The site on this ubiquitin-like domain-containing protein posed a mixed chemical problem. Across its loops and a helical stretch, a tryptophan, a tyrosine and aliphatic side chains lay beside a lysine and two acidic residues, so a nanobody had to cover nonpolar surface while accommodating charges that are costly to take out of water. All structures and binding outcomes here came from computed models of the complex, not from measurement.

Target sequence: MSAMEVLVNDRTGRKARIKCNSDDTIGDLKKLIAAQIGTQADRIVLKKWNSILKNQIMLQDYEISDGQSLELYYS

Starting nanobody: EVQLVESGGGLVQAGESLRLSCAASGSISGALSVGWYRQPPGKQREGVAAIYRSGVILYAESVKGRFAISKANAKNTVYLQMNSLRPEDTAVYYCKVSRRGASYWGQGTQVTVSS

Here is the predicted structure of the unmutated complex.
């Protein structure tokens, strides 16, 4: 378990810093993002290499590191 | 320290296949991840495929269904099977191994796909 931040960018160029843990799942991260920006977690899609990330997988398992940028999309 | 040497690149025609190999100087069974990246002409290096320690495999959307990453721990080798190659797959391909505290890269192997 390790505290970290990720930077999420939407397509309008807005950025948000999200505090999380390396053993959070992608689904957990979506909930944190949703709480901070005022939306629903099930509307959030996160991608790496333009491929949709699976909710059940931990950030550390995708090798998402402290300070990494993730692209935020809405479904 | 892990040293990586890629091989298997070359010139092929569109629709053909290539298999890239990445020989590691040390064990890869304990790696946090192994993967392939590529740098197309005039572009930045981009991710292609990775196997993470958990067993999760990620492919770039542009290669999904055509490329397959694998590893042979007994041989300390990572492979990339590239099928149905297209001219846009032309790039220098790099192997990457991530271990605790460091990432290691190979020197790259050129893949050129002619139409």
């Amino acid at each position: 378990m390790s505290a970290m931040e990720v930077l999420v960018n939407d397509r309008t160029g807005r950025k948000a810093r999200i505090k999380c843990n390396s053993d959070d799942t992608i689904g957990d991260l979506k909930k944190l993002i949703a709480a901070q920006i005022g939306t629903q977690a099930d509307r959030i899609v996160l991608k790496k290499w333009n491929s949709i990330l699976k909710n059940q997988i931990m950030l550390q398992d995708y090798e998402i590191s402290d300070g990494q940028s993730l692209e935020l999309y809405y479904s | 320290e892990v040293q990586l040497v890629e091989s298997g690149g070359g010139l092929v025609q569109a629709g053909e296949s290539l298999r890239l190999s990445c020989a590691a100087s040390g064990s890869i069974s304990g790696a946090l991840s192994v993967g392939w990246y590529r740098q197309p002409p005039g572009k930045q290096r981009e991710g292609v495929a990775a196997i993470y320690r958990s067993g999760v495999i990620l492919y770039a959307e542009s290669v999904k269904g055509r490329f397959a990453i694998s590893k042979a721990n007994a041989k300390n080798t990572v492979y990339l099977q590239m099928n149905s190659l297209r001219p846009e797959d032309t790039a220098v391909y790099y192997c990457k191994v991530s271990r605790r505290g460091a990432s290691y890269w190979g020197q790259g192997t050129q893949v050129t796909v002619s139409s």

Numbering is sequential along each chain and follows no antibody scheme. In the starting model, the first reference, binder Y37, A50 and L58 gathered around target W49, while binder Y52, S54 and V56 in CDR2 covered target I57 and D61 through E63. Binder S33 in CDR1 and S98 in CDR3 both hydrogen-bonded to target E63, and binder Y59 and E61 ran along the target loop from W49 to S51.

The first variant, S to V at position 33, was a far poorer predicted binder. The serine had hydrogen-bonded to target E63, and with valine the complex could not be modelled reliably. A branched hydrocarbon offers a carboxylate no hydrogen bond donor, which may explain the loss.

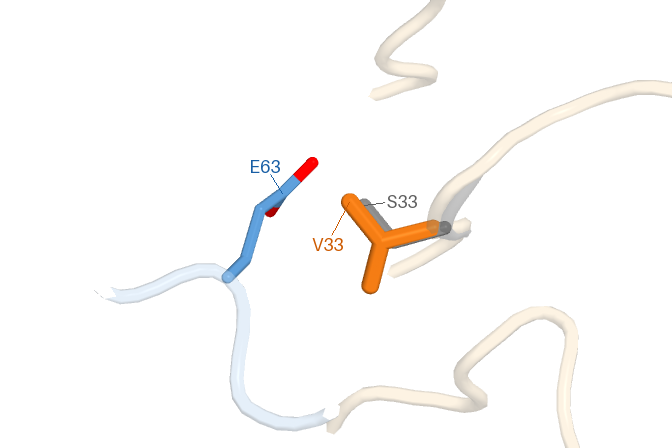
S to V at position 33 beside target E63, overlaid on the reference pose, with the old side chain gray, the new one orange and the target blue. Only one of the repeated predictions is pictured each time, with dashes for its possible hydrogen bonds; the discussion ignores those that don't recur across predictions.

S to G at position 33 also greatly reduced predicted binding, leaving no dependable pose. Glycine removes the hydroxyl without adding bulk, so the missing bond to target E63 seemed a better common explanation than crowding alone.

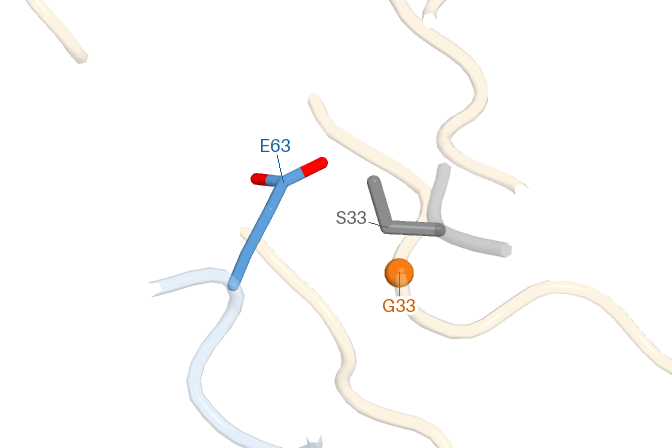
S to G at position 33, with target E63.

Pairing L to V at position 58 with K to H at position 96 was predicted to weaken binding severely. Binder L58 had rested against target K48 and W49, whereas K96 in CDR3 had no consistent contact. The variant's placement was uncertain. The shorter valine may have fallen short of that surface, but the two mutations were not separated.

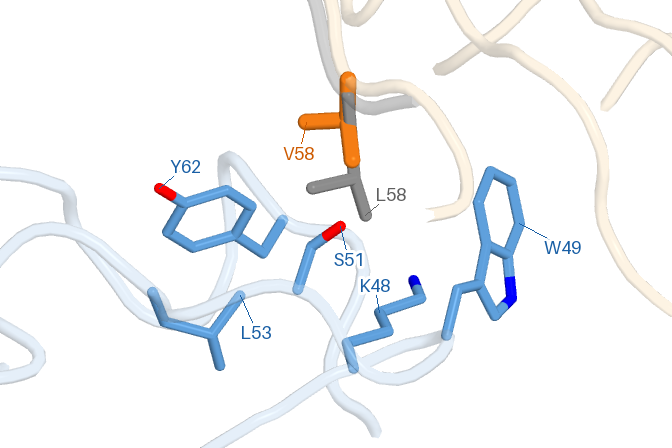
L to V at position 58, overlaid on the reference pose near target K48, W49 and L53.

With Y to F at position 52 and S to T at position 54, predicted binding was essentially unchanged, and neither was kept. Phenylalanine lost the hydrogen bond to target K48 but still lay against D61, Y62 and E63, and threonine met target D61 as serine had. The tyrosine hydroxyl looked dispensable, unless the threonine compensated.

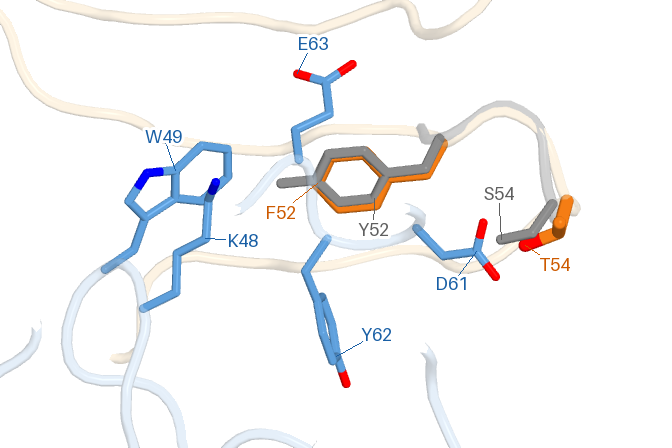
Y to F at position 52 and S to T at position 54, with target K48, D61, Y62 and E63.

L to F at position 32 together with S to A at position 54 gave a comparable predicted binder, so the reference stood. Either residue at 32 only grazed target E63, and alanine gave up the serine's contact with target D61 at no apparent net cost.

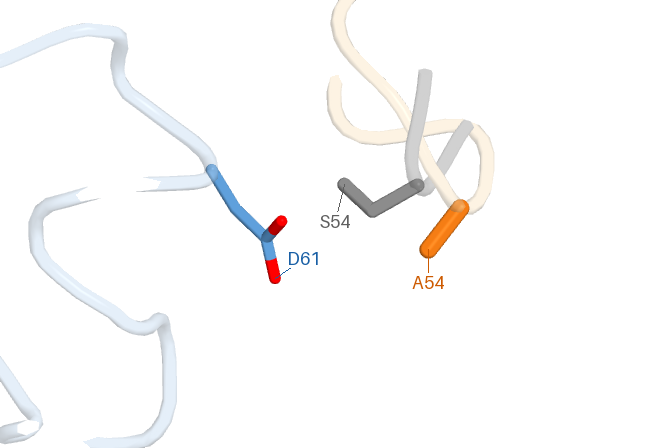
S to A at position 54, with target D61.

Y to E at position 59 left predicted binding about the same and was not retained. This CDR2 residue made a backbone hydrogen bond to target S51 before and after, which probably explains why so different a side chain was tolerated.

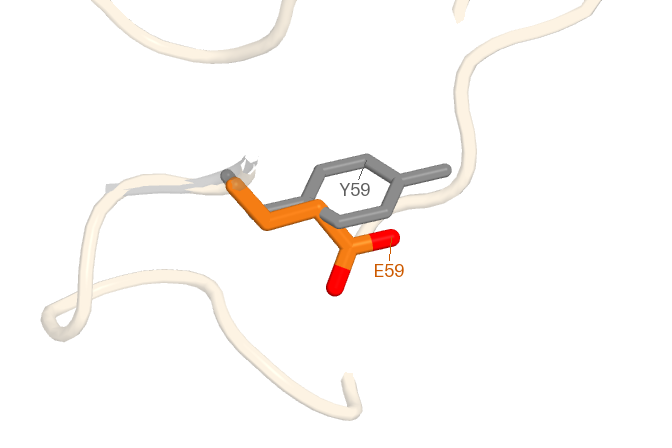
Y to E at position 59, with no target residue near enough to draw.

S to Y at position 33 made a much poorer predicted binder. The serine's bond to target E63 gave way to an unreliable model. Tyrosine also has a hydroxyl, but carries it at the end of a large ring, presumably too far out to serve the same purpose.

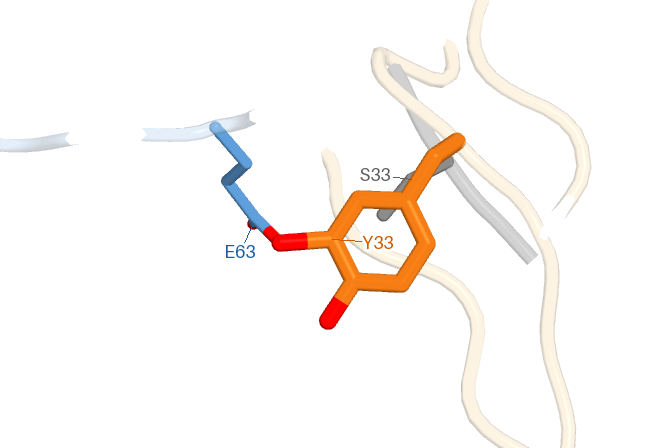
S to Y at position 33, with target E63.

Combining Y to D at position 52 with L to P at position 58 sharply reduced predicted binding. The original pair had covered target K48, W49 and D61 through E63, and no convincing pose remained. Aspartate would bring negative charge to an acidic patch and proline could distort the strand, so either might have been responsible.

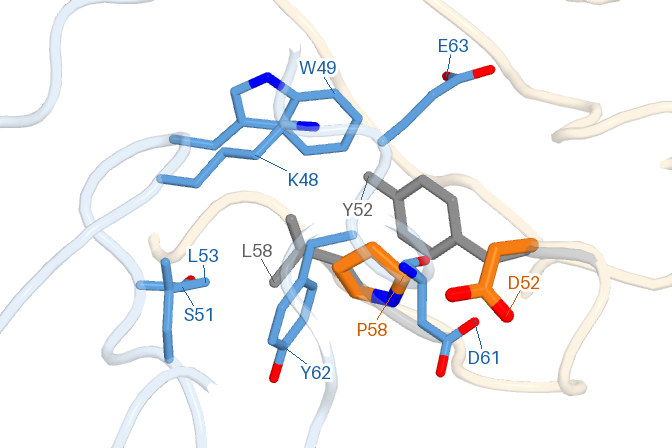
Y to D at position 52 and L to P at position 58, overlaid on the reference pose near target K48, W49 and D61 through E63.

S to K at position 98 improved predicted binding, and this variant became the reference. The serine had hydrogen-bonded to target E63, whereas the lysine only brushed it, so direct contacts did not explain the gain. A positive charge near the acidic patch may have helped, since electrostatic attraction does not require close packing.

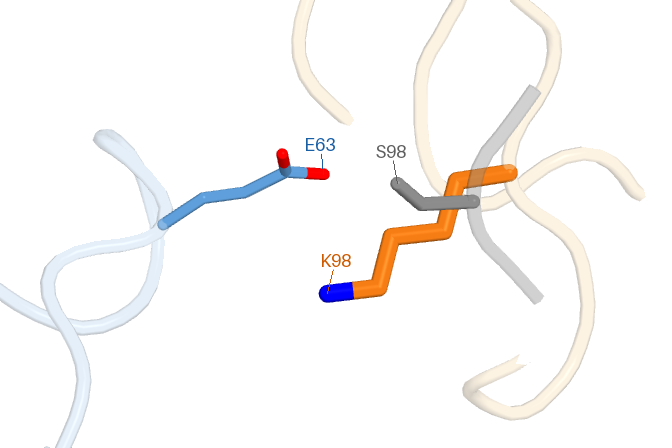
S to K at position 98, with target E63.

On that background, Y to F at position 52 was predicted to strengthen binding and was carried forward. The ring exchanged its hydrogen bond to target K48 for packing against K48 and W49, while keeping D61, Y62 and E63. Binder L58 also reached target Y62. Losing the hydroxyl may have let the nonpolar cluster settle more closely. The same mutation had brought no gain alongside T54 and without K98, so its benefit apparently depended on context.

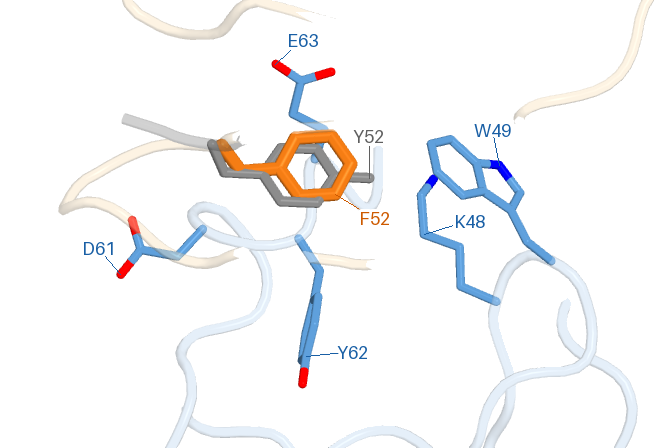
Y to F at position 52, with target K48, W49, D61, Y62 and E63.

After G to R at position 101, predicted binding was about level, and the glycine stayed. Neither residue at this CDR3 position engaged the target consistently, suggesting that extra positive charge was not useful just anywhere.

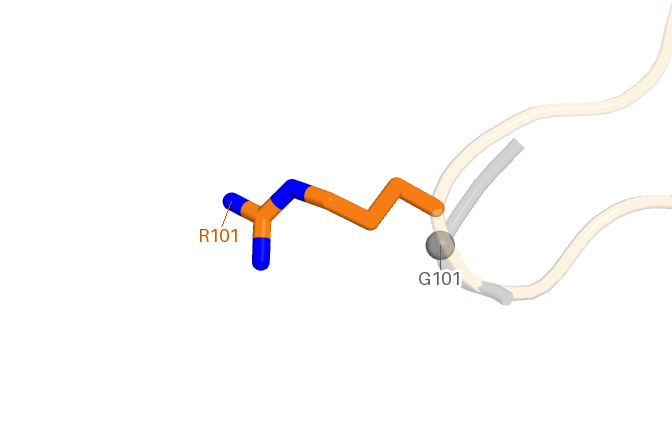
G to R at position 101, with no target residue in drawing range.

K to G at position 98 produced a far poorer predicted binder. Both residues made only marginal contact with target E63, and the variant even gained packing of binder S54 on target D61 and a hydrogen bond from binder E61 to target S51. The contacts therefore did not account for the drop; lost charge or a more flexible CDR3 might.

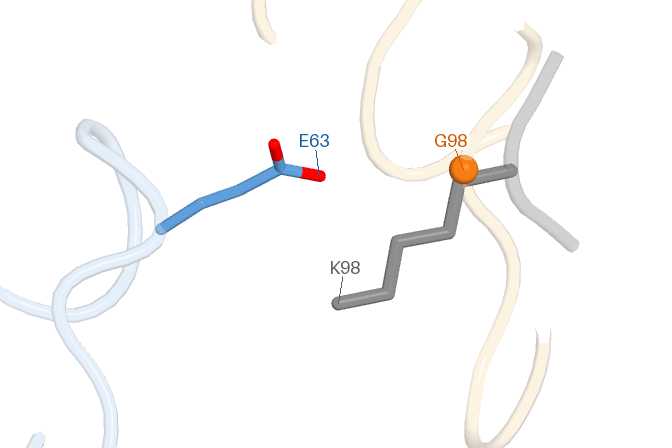
K to G at position 98, with target E63.

The variant with G to N at position 30 and S to Q at position 54 was a better predicted binder and became the reference. Position 30 stayed off the interface. Binder S54 had by now only skimmed target D61, and the longer glutamine packed against it, while binder F52 lost its own contact there. A polar amide suits such a neighbour, but the gain could not be assigned to either mutation alone.

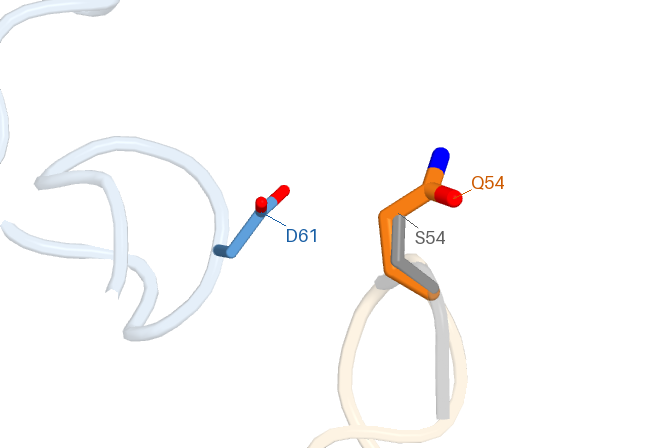
S to Q at position 54, with target D61.

S to A at position 29 made no appreciable difference to predicted binding and was dropped. Neither side chain had a steady partner on the target, so this CDR1 hydroxyl had no interface bond to lose.

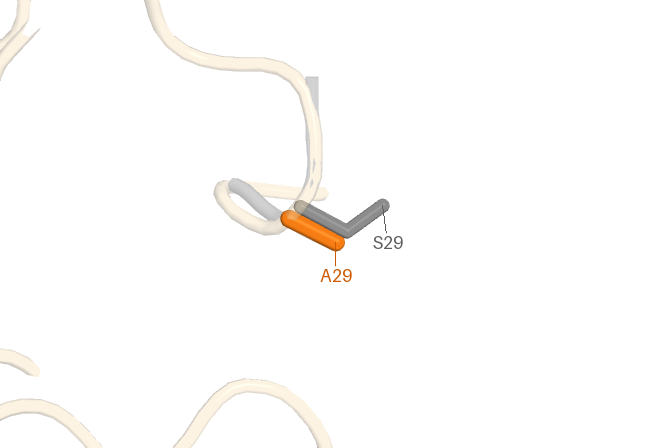
S to A at position 29, with no target residue close enough to show.

S to T at position 103 likewise left predicted binding unchanged, and the reference remained. This CDR3 position had no persistent target contact with or without the extra methyl group.

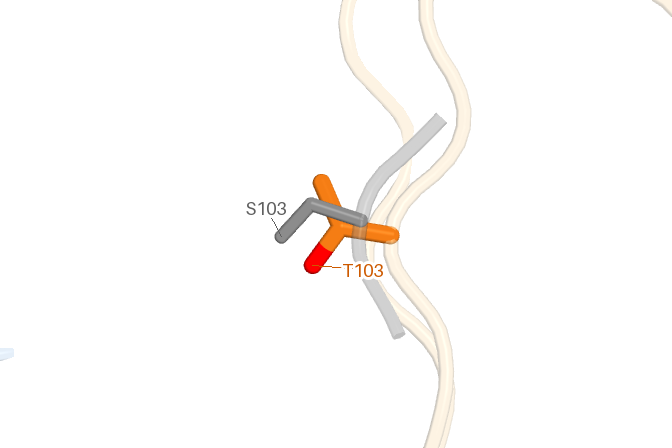
S to T at position 103, with no target residue near enough to draw.

L to F at position 58 was predicted to weaken binding greatly. In the reference the leucine fitted against target K48, W49 and L53, but with phenylalanine the nanobody could not be placed with confidence. Hydrophobicity alone seemed insufficient, perhaps because a rigid ring could not occupy the leucine's space.

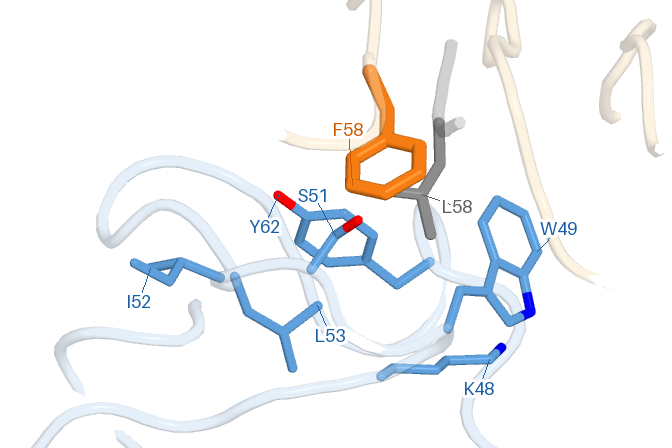
L to F at position 58, with target K48, W49, L53 and Y62.

With F to L at position 52, predicted binding was much reduced. Leucine kept target Y62 and E63 but lost K48 and W49, and binder L58 came away from target L53. The broad aromatic face was probably needed to span both sides of the site and support neighbouring packing.

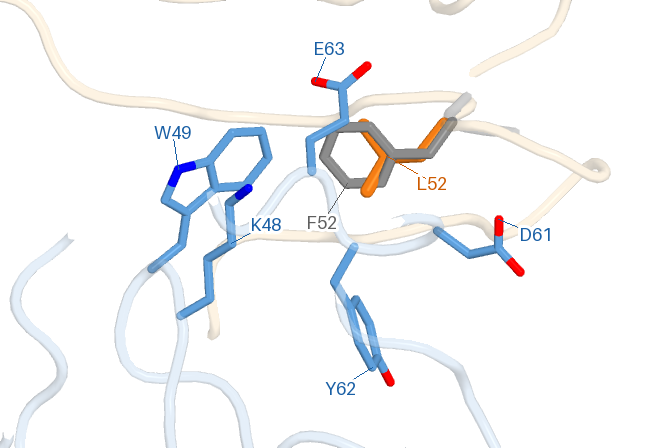
F to L at position 52, with target K48, W49, Y62 and E63.

S to F at position 33 plus R to K at position 53 gave a far poorer predicted binder. The serine had bonded to target E63 and the arginine had lain against target D61; the variant had no trustworthy pose. The other results at position 33 made phenylalanine the likelier cause, although the lysine was never tested alone.

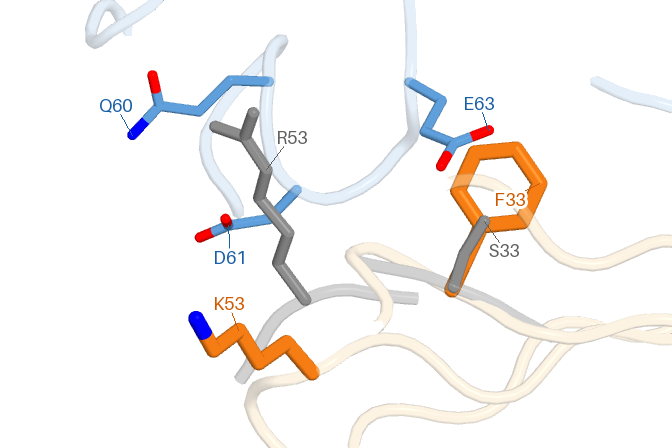
S to F at position 33 and R to K at position 53, overlaid on the reference pose near target Q60, D61 and E63.

L to P at position 58, on its own, reduced predicted binding drastically. No reliable arrangement replaced the leucine's packing on target K48, W49 and L53. Proline has less reach and lacks a backbone NH, so it may have compromised both the contact and the strand beneath it.

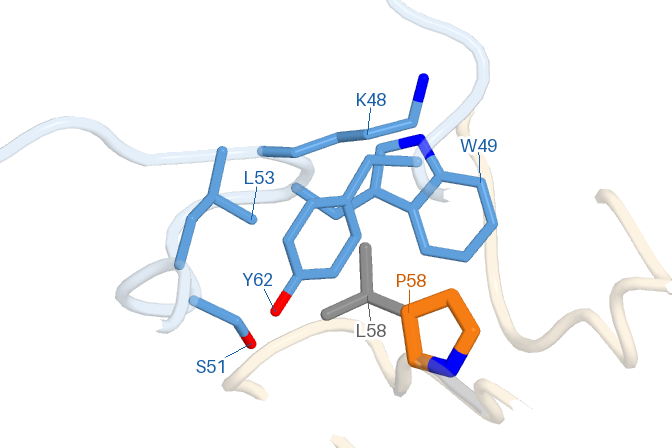
L to P at position 58, overlaid on the reference pose near target K48, W49 and L53.

The best design was a far better predicted binder than the start. It carried G to N at position 30, Y to F at position 52, S to Q at position 54 and S to K at position 98.

Final sequence: EVQLVESGGGLVQAGESLRLSCAASGSISNALSVGWYRQPPGKQREGVAAIFRQGVILYAESVKGRFAISKANAKNTVYLQMNSLRPEDTAVYYCKVKRRGASYWGQGTQVTVSS

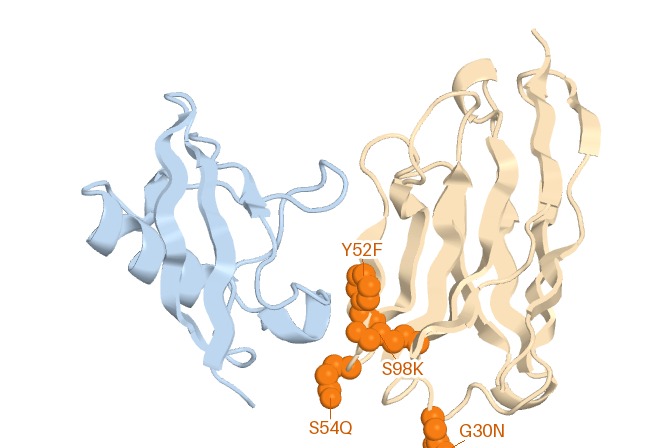
The final complex, with the target pale blue, the binder pale orange and side chains that differ from the start as orange spheres.

The predictions favored a closely fitted nonpolar centre, with binder Y37, A50, F52 and L58 around target W49, and binder V56 on target I57 and Y62. Position 52 did best with an aromatic ring, phenylalanine once K98 was present, and position 58 with leucine. At the acidic edge, the models favored a small hydrogen bond donor, serine, at binder position 33 for target E63, with lysine nearby at 98. The long polar side chains of binder R53 and Q54 met target D61, though their individual worth was not established. Binder Y59 and E61 held the target's W49 to S51 loop through backbone hydrogen bonds, and the mutations tried at binder positions 29, 59, 101 and 103 mattered little. The predictions argued against replacing binder S33, putting phenylalanine or proline at 58, giving up the ring at 52, or placing glycine at 98.